# Sequence changes in a nanobody against a periplasmic protein from Gammaproteobacteria

The target was a periplasmic protein from Gammaproteobacteria; the sequence shown may be one domain of it.

Target sequence: MNQSILFPELEQWQAPSSTITFPAMVNGFQVTCAIRQADLQVLAARVGAEEGHQAPLTLFQALRWQLEEYAEREIIDDAYDDQGWVWISACER

Starting nanobody, the first parent sequence, numbered sequentially like the target: QVQLQESGGGLVQPGGSLRLSCAASGTISGLPLLGWYRQAPGKERELVASISNRGKTKYAESVEGRFTISRDNVKNTLYLQMNSLKPEDTAMYYCRDIIGGSWGQGTQVTVSS

Structure prediction before any mutation:
Amino acid sequence: MNQSILFPELEQWQAPSSTITFPAMVNGFQVTCAIRQADLQVLAARVGAEEGHQAPLTLFQALRWQLEEYAEREIIDDAYDDQGWVWISACER
Amino acid sequence: QVQLQESGGGLVQPGGSLRLSCAASGTISGLPLLGWYRQAPGKERELVASISNRGKTKYAESVEGRFTISRDNVKNTLYLQMNSLKPEDTAMYYCRDIIGGSWGQGTQVTVSS
Repeated sequence: MNQSILFPELEQWQAPSSTITFPAMVNGFQVTCAIRQADLQVLAARVGAEEGHQAPLTLFQALRWQLEEYAEREIIDDAYDDQGWVWISACER
Repeated sequence: QVQLQESGGGLVQPGGSLRLSCAASGTISGLPLLGWYRQAPGKERELVASISNRGKTKYAESVEGRFTISRDNVKNTLYLQMNSLKPEDTAMYYCRDIIGGSWGQGTQVTVSS
């Protein structure tokens, strides 16, 4: 295994794009992971975590382990976009 | 932060070939994503090709089938083999540690008859 993947708890809300960004450390290098608010809400509904009104960061924190596992799988699959970001999407195909 | 230096650019006729090299100041083994970008006069810098740590490659549609990216982790060098060059490939070419954000200085490729 030649990859080390760690997730510091440094998530940020990006209001202009309605996204949360959070870092992954891949072999010591910081990779940006991202999820759109709409996808976060869909994933939260799937696990019953959408009770009441919650701020996006609060909802992210409630789902942290699932989101980090998702991001880890995308990193293992080398699923980087053109700027080197890794996206979490609720649209499974 | 890895320092990067490109070489291999030049003037070439349409249909010709060039091989660009990007020498790194340190090890590139384990770097998650390396790539080549280009910028033609008056245009934005665009990704041409990328290669992951595990060798997964991606190419811009305009160069697929003609360009080949590779990395040599022993020599700490990134390559771009450019075949069947066209005038629209004329640009300054930069290598990049995409995740770390480091850019090379650039090497000019000019395709002109």

The structures were modelled, and whether each change helped, hurt or made no difference to binding was also computed; nothing here was measured.

## CDR1 and CDR2: positions 30, 53 and 33

Round 1 made the change G30F in CDR1, replacing the smallest residue with a large aromatic one. The calculation disfavored it, and the parent sequence was kept. Neither version could be placed on the target with confidence, so there were no reliable contacts from which to explain the result.

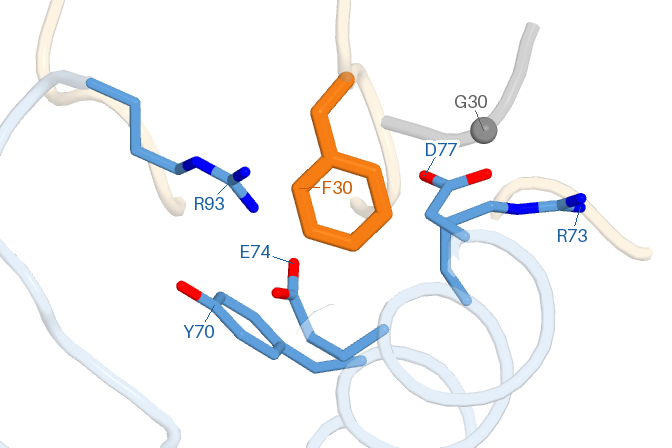
G30F in CDR1, with the old binder laid onto the new pose: the old residue is gray, the new side chain orange, and target residues Y70, R73, E74, D77 and R93 blue. Here and below, any dashes link polar atoms that lie close in one sampled model; the text goes by what most predictions agree on, which may be fewer bonds.

Round 2 turned to CDR2 with N53S, which shortened a polar side chain. The predicted effect was neutral, and the parent sequence did not change. N53 had no dependable placement beforehand, while S53 made only a slight contact with Q3 of the target. So small a contact gave little reason to expect a shift in either direction.

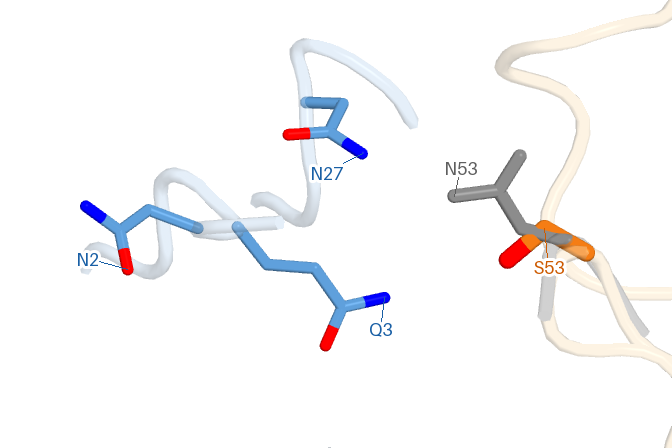
N53S in CDR2, with target residues N2, Q3 and N27.

Round 3 returned to CDR1 with G30N. Predicted affinity increased, and N30 was carried forward in the parent sequence. Glycine had offered no side chain and had no trusted pose; N30 lightly touched N27 and F29 of the target. A polar side chain probably suited the neighborhood of N27, although contacts this light could account for only part of the gain.

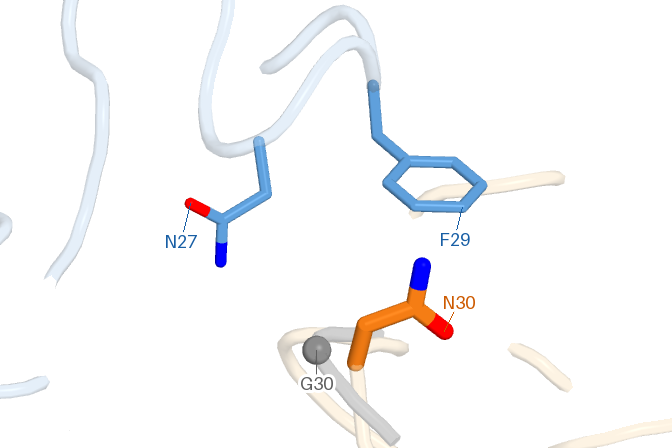
G30N in CDR1, with target residues N27 and F29.

Round 4 made the change L33I, also in CDR1. It was predicted to impair binding severely, so L33 stayed. In the parent sequence, L33 packed against the aromatic ring of the target's Y80, whereas I33 had no confidently modelled position. Leucine and isoleucine are equally large and equally greasy, so the likely cause was shape: isoleucine branches closer to the backbone.

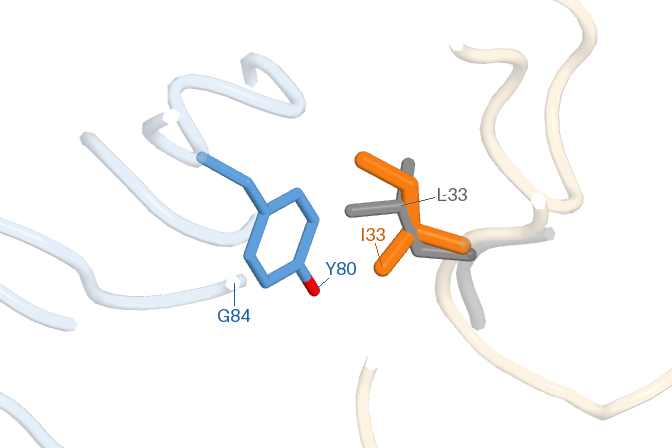
L33I in CDR1, with target residues Y80 and G84.

## CDR3 and the flanks of CDR1 and CDR2: positions 99, 56, 29 and 30

Round 5 made the change I99H in CDR3. It ranked better than the parent sequence and replaced it. I99 had packed against V31, Y80 and G84 of the target. H99 kept all three contacts, and its side chain added a hydrogen bond to the backbone of G84. Elsewhere, the binder's P32 came to rest against the target's V26. The new polar contact was the likeliest source of the predicted gain, since histidine can form such a bond and isoleucine cannot.

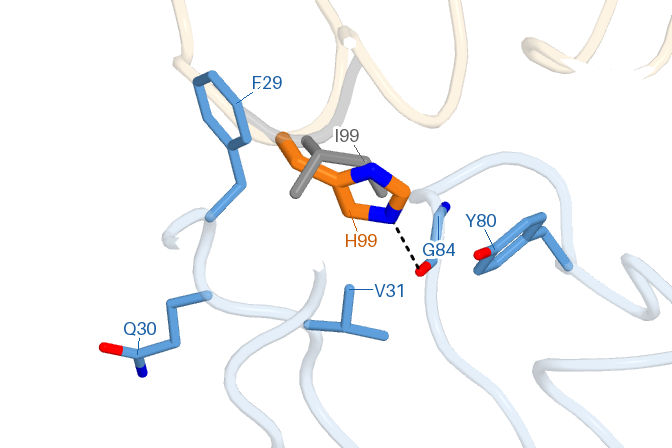
I99H in CDR3, with target residues F29, Q30, V31, Y80 and G84.

Round 6 made the change K56R in CDR2, exchanging one positively charged side chain for another. The predicted effect was negative, and K56 was retained. The lysine side chain had hydrogen-bonded to the backbone of the target's D77 and packed against D78. Arginine kept both contacts and added a hydrogen bond to the backbone of D78. On contacts alone it should have done at least as well, so they do not explain the loss.

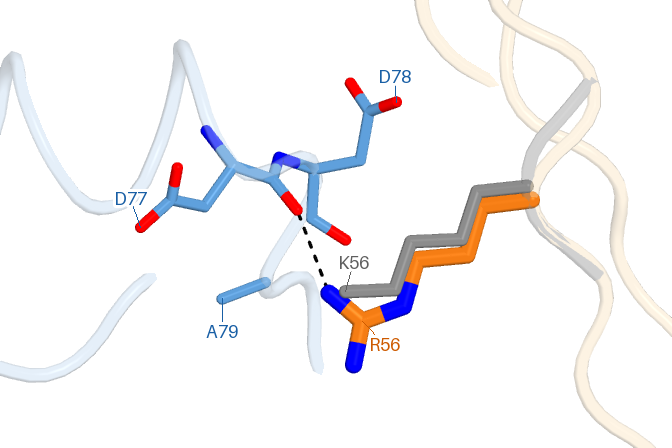
K56R in CDR2, with target residues D77, D78 and A79.

Round 7 made the change S29Y at the edge of CDR1. The calculation saw no real difference, and the parent sequence kept S29. The serine had only grazed M1, the first residue of the target, while the much larger Y29 packed against it. More contact with M1 therefore brought no predicted benefit, and the contacts do not show why.

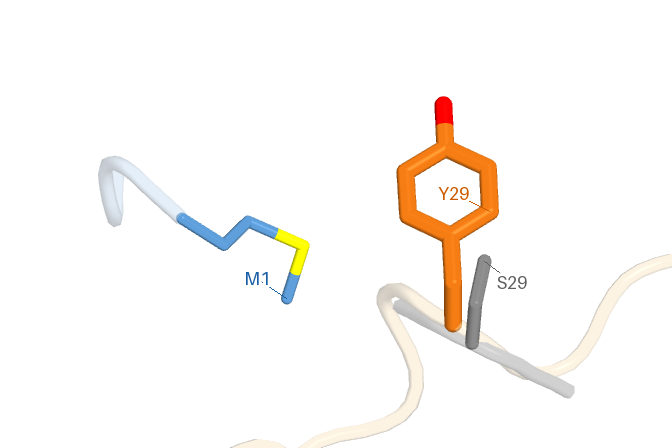
S29Y in CDR1, with target residue M1.

Round 8 made the change N30G, undoing the earlier substitution in a binder that now carried H99. It ranked worse than the parent sequence, so N30 remained. Both residues touched N27 and F29 of the target only lightly, and the listed contacts were identical. The loss of a polar side chain beside N27 is a reasonable inference, in keeping with the opposite change made earlier.

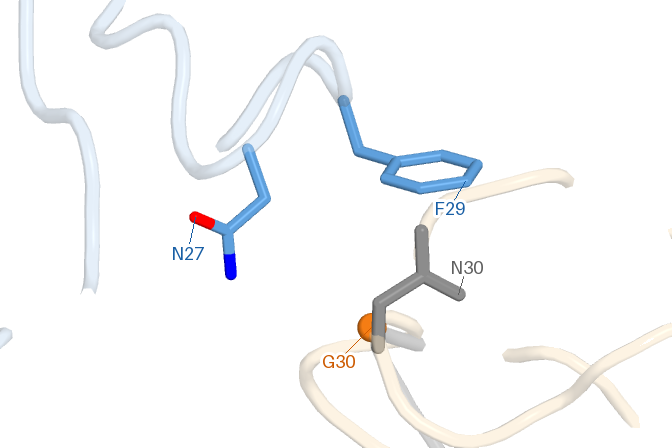
N30G in CDR1, with target residues N27 and F29.

Round 9 tried N30R at the same position. Predicted affinity was essentially unchanged, and the parent sequence stood. The longer R30 packed against the target's N27, where N30 had made only light contact with N27 and F29. Its positive charge met no acidic partner among the modelled contacts, which may be why the extra reach earned nothing.

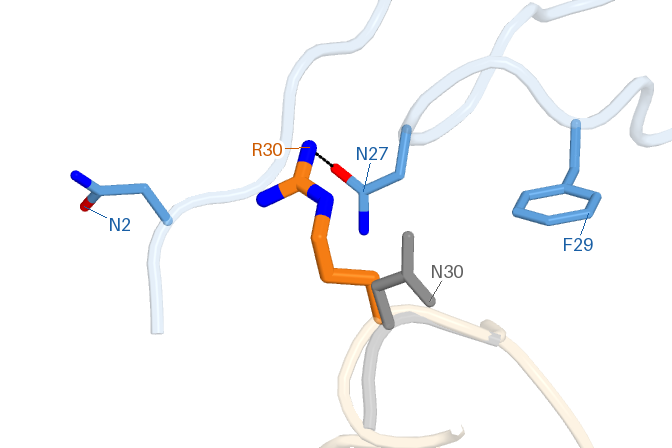
N30R in CDR1, with target residues N2, N27 and F29.

## CDR2 and CDR3: positions 53, 99 and 54

Round 10 made the change N53Q in CDR2. The calculation favored it, and Q53 entered the parent sequence. N53 had lightly touched Q3, N27 and D78 of the target. Q53 packed against M1, and its side chain hydrogen-bonded to N27. Nearby, the backbone of N30 also gained a hydrogen bond to N27, and the binder's R54 packed against D78. Glutamine carries the same amide group as asparagine on a longer arm, and that added length probably helped it reach N27.

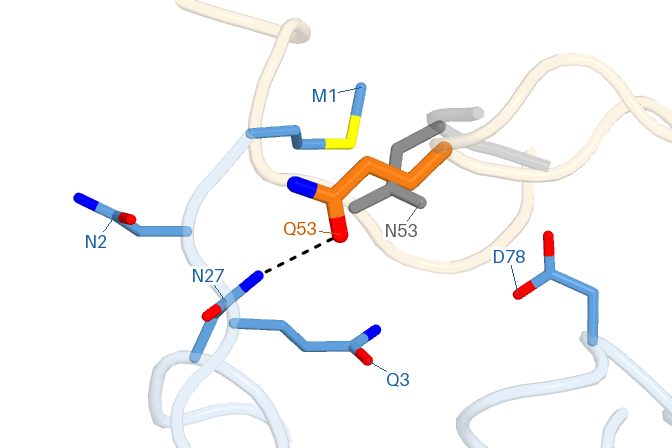
N53Q in CDR2, with target residues M1, N2, Q3, N27 and D78.

Round 11 made the change H99I, restoring the original CDR3 residue in the improved binder. It was predicted to impair binding by a large margin, and H99 was kept. Packing against V31, Y80 and G84 of the target survived, but the side chain's hydrogen bond to the backbone of G84 was gone. That bond was the only listed difference and so the likely reason, though the contacts do not show why the penalty was larger than the earlier gain from I99H.

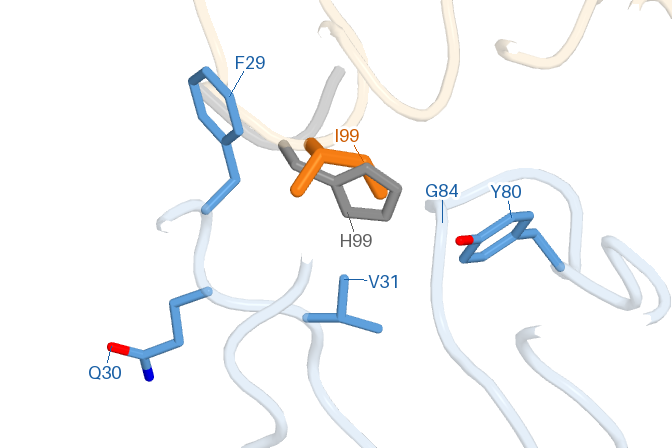
H99I in CDR3, with target residues F29, Q30, V31, Y80 and G84.

Round 12 made the change R54N in CDR2. It ranked level with the parent sequence, which kept R54. The arginine had been busy: it packed against M1, I76 and D78 of the target, formed a salt bridge with D78, and hydrogen-bonded through its side chain to Q3 and to the backbone of I76. N54 kept only the packing against D78 and a hydrogen bond to it. That remaining polar link to an acidic residue may have offset much of what was lost.

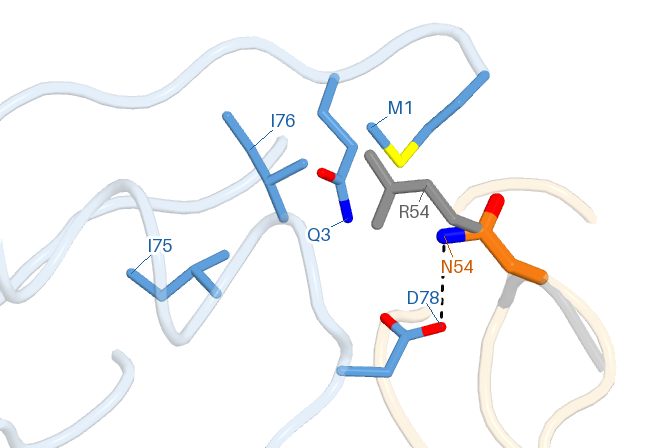
R54N in CDR2, with target residues M1, Q3, I75, I76 and D78.

## CDR1 and CDR2 beside Y80 and D78: positions 33, 52 and 54

Round 13 repeated L33I, this time in the binder carrying N30, Q53 and H99. The change was again strongly disfavored by the calculation, and L33 stayed in the parent sequence. Here both residues packed against the target's Y80, and Q53 even gained a hydrogen bond to Q3. With size and greasiness matched, the different branching of the side chain was again the likeliest culprit, even though the listed contacts did not reveal a poorer fit.

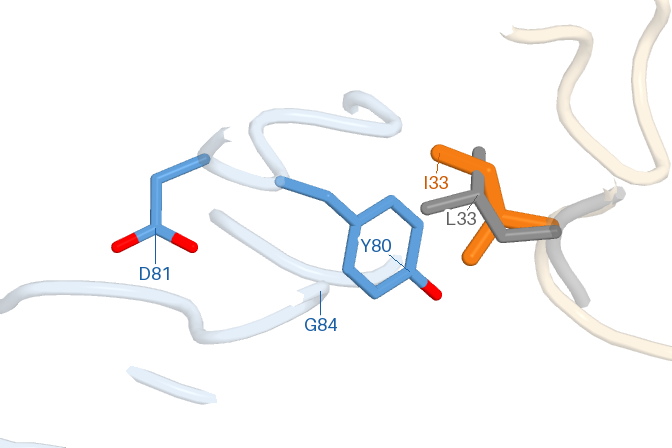
L33I in CDR1, with target residues Y80, D81 and G84.

Round 14 made the change S52P in CDR2. Predicted affinity decreased sharply, leaving the parent sequence as it was. S52 had packed against the target's D78 and hydrogen-bonded to it; P52 only packed. Around it, Q53 exchanged its packing on M1 for a hydrogen bond to Q3, while the backbones of R54 and G55 gained hydrogen bonds to D78. In return, R54 lost its packing on I76, and the K56 side chain lost its hydrogen bond to the backbone of D77. Proline's rigid ring may have suited this loop poorly, but the mixed contacts do not settle the matter.

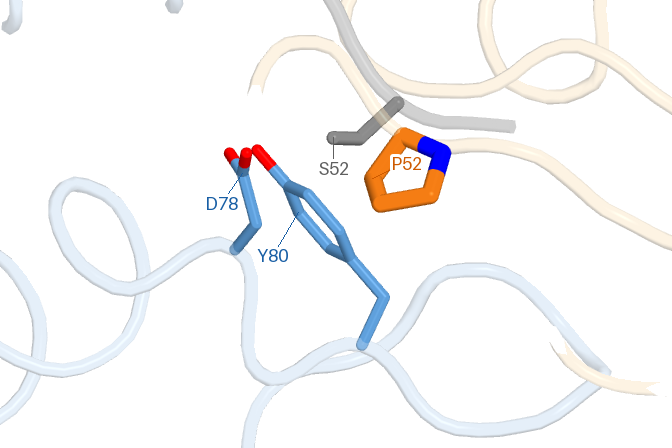
S52P in CDR2, with target residues D78 and Y80.

Round 15 made the change R54V in CDR2. The predicted effect was strongly negative, and R54 was retained. V54 still packed against the target's D78, but the salt bridge to D78, the hydrogen bonds to Q3 and the backbone of I76, and the packing on M1 and I76 all disappeared. The binder's K58 also lost its side-chain hydrogen bond to the backbone of Y80. Valine is uncharged and nonpolar, so it probably made a poor partner for acidic D78.

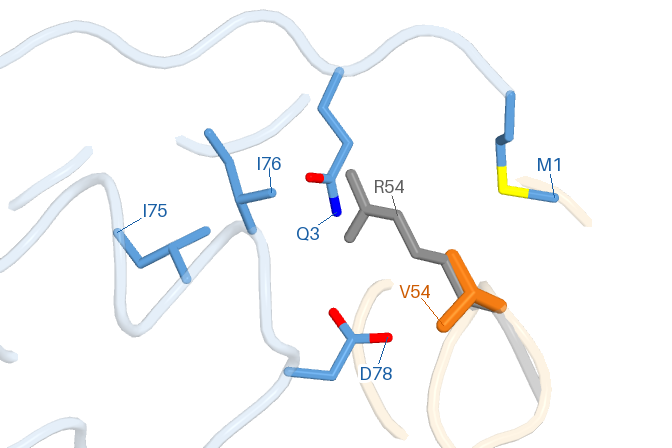
R54V in CDR2, with target residues M1, Q3, I75, I76 and D78.

Round 16 made the change S52G, removing the side chain at that CDR2 position. It was predicted to improve binding by a large margin, and G52 joined the parent sequence. The serine's hydrogen bond to the target's D78 gave way to a light touch. Q53 gained a side-chain hydrogen bond to Q3, and the backbones of Q53 and R54 formed hydrogen bonds to D78. The cost was the R54 salt bridge with D78 and the K56 side chain's bond to the backbone of D77. Small, flexible glycine may have let the loop settle better against the target.

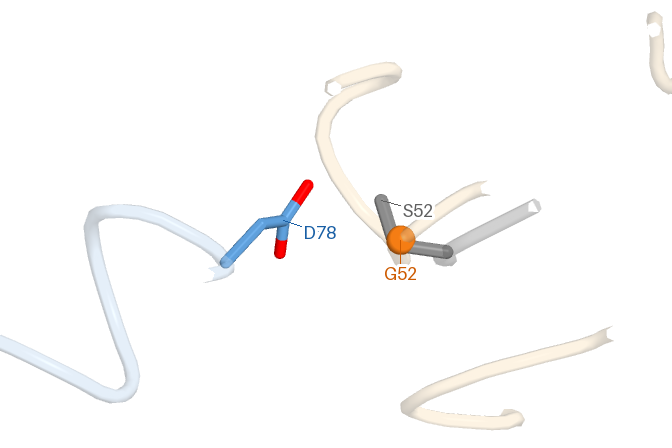
S52G in CDR2, with target residue D78.

## The resulting interface

The best design overall was the last parent sequence, which combined G30N, S52G, N53Q and I99H. It ranked far better than the starting nanobody, and its modelled pose was confident, unlike the starting one.

Final nanobody: QVQLQESGGGLVQPGGSLRLSCAASGTISNLPLLGWYRQAPGKERELVASIGQRGKTKYAESVEGRFTISRDNVKNTLYLQMNSLKPEDTAMYYCRDIHGGSWGQGTQVTVSS

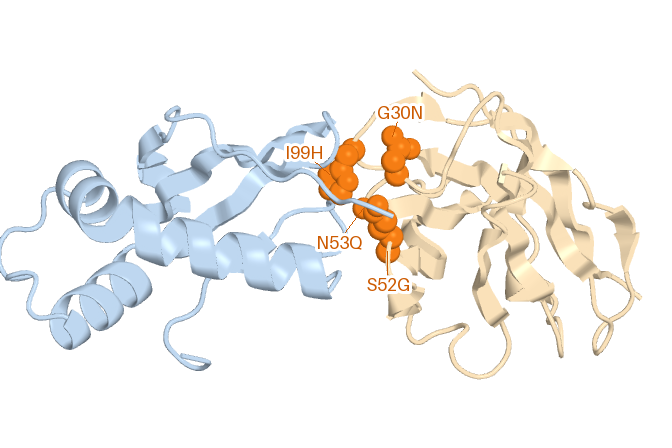
The whole final complex, with the target in pale blue, the binder in pale orange, and the side chains that differ from the start shown as orange spheres.

## What this target wants from a binder

The predictions favored a binder that joined greasy packing to polar contacts. In CDR1, L33 belonged against the target's Y80, and isoleucine was heavily penalized there in both backgrounds tested. L31 and P32 covered F29 and V26 in the final model, but neither was varied. Position 30 favored asparagine over glycine, tolerated arginine, and disfavored phenylalanine in the starting binder.

In CDR3, position 99 called for a side chain that could both pack against V31, Y80 and G84 and hydrogen-bond to the backbone of G84. Histidine did both; isoleucine only packed.

CDR2 served the polar side of the site, around N27 and D78. Position 53 favored glutamine, long enough to reach N27. Position 52 favored glycine over serine, and proline was best avoided. Position 54 needed a polar side chain when tested: arginine and asparagine ranked alike, and valine fared far worse. Those comparisons came before S52G, after which R54 met D78 through its backbone. Lysine was preferred to arginine at position 56, for reasons the contacts left open. K58, never varied, paired with D82 in the final model.

Counting contacts was not a reliable guide: extra packing on M1 or an added hydrogen bond did not guarantee a better prediction.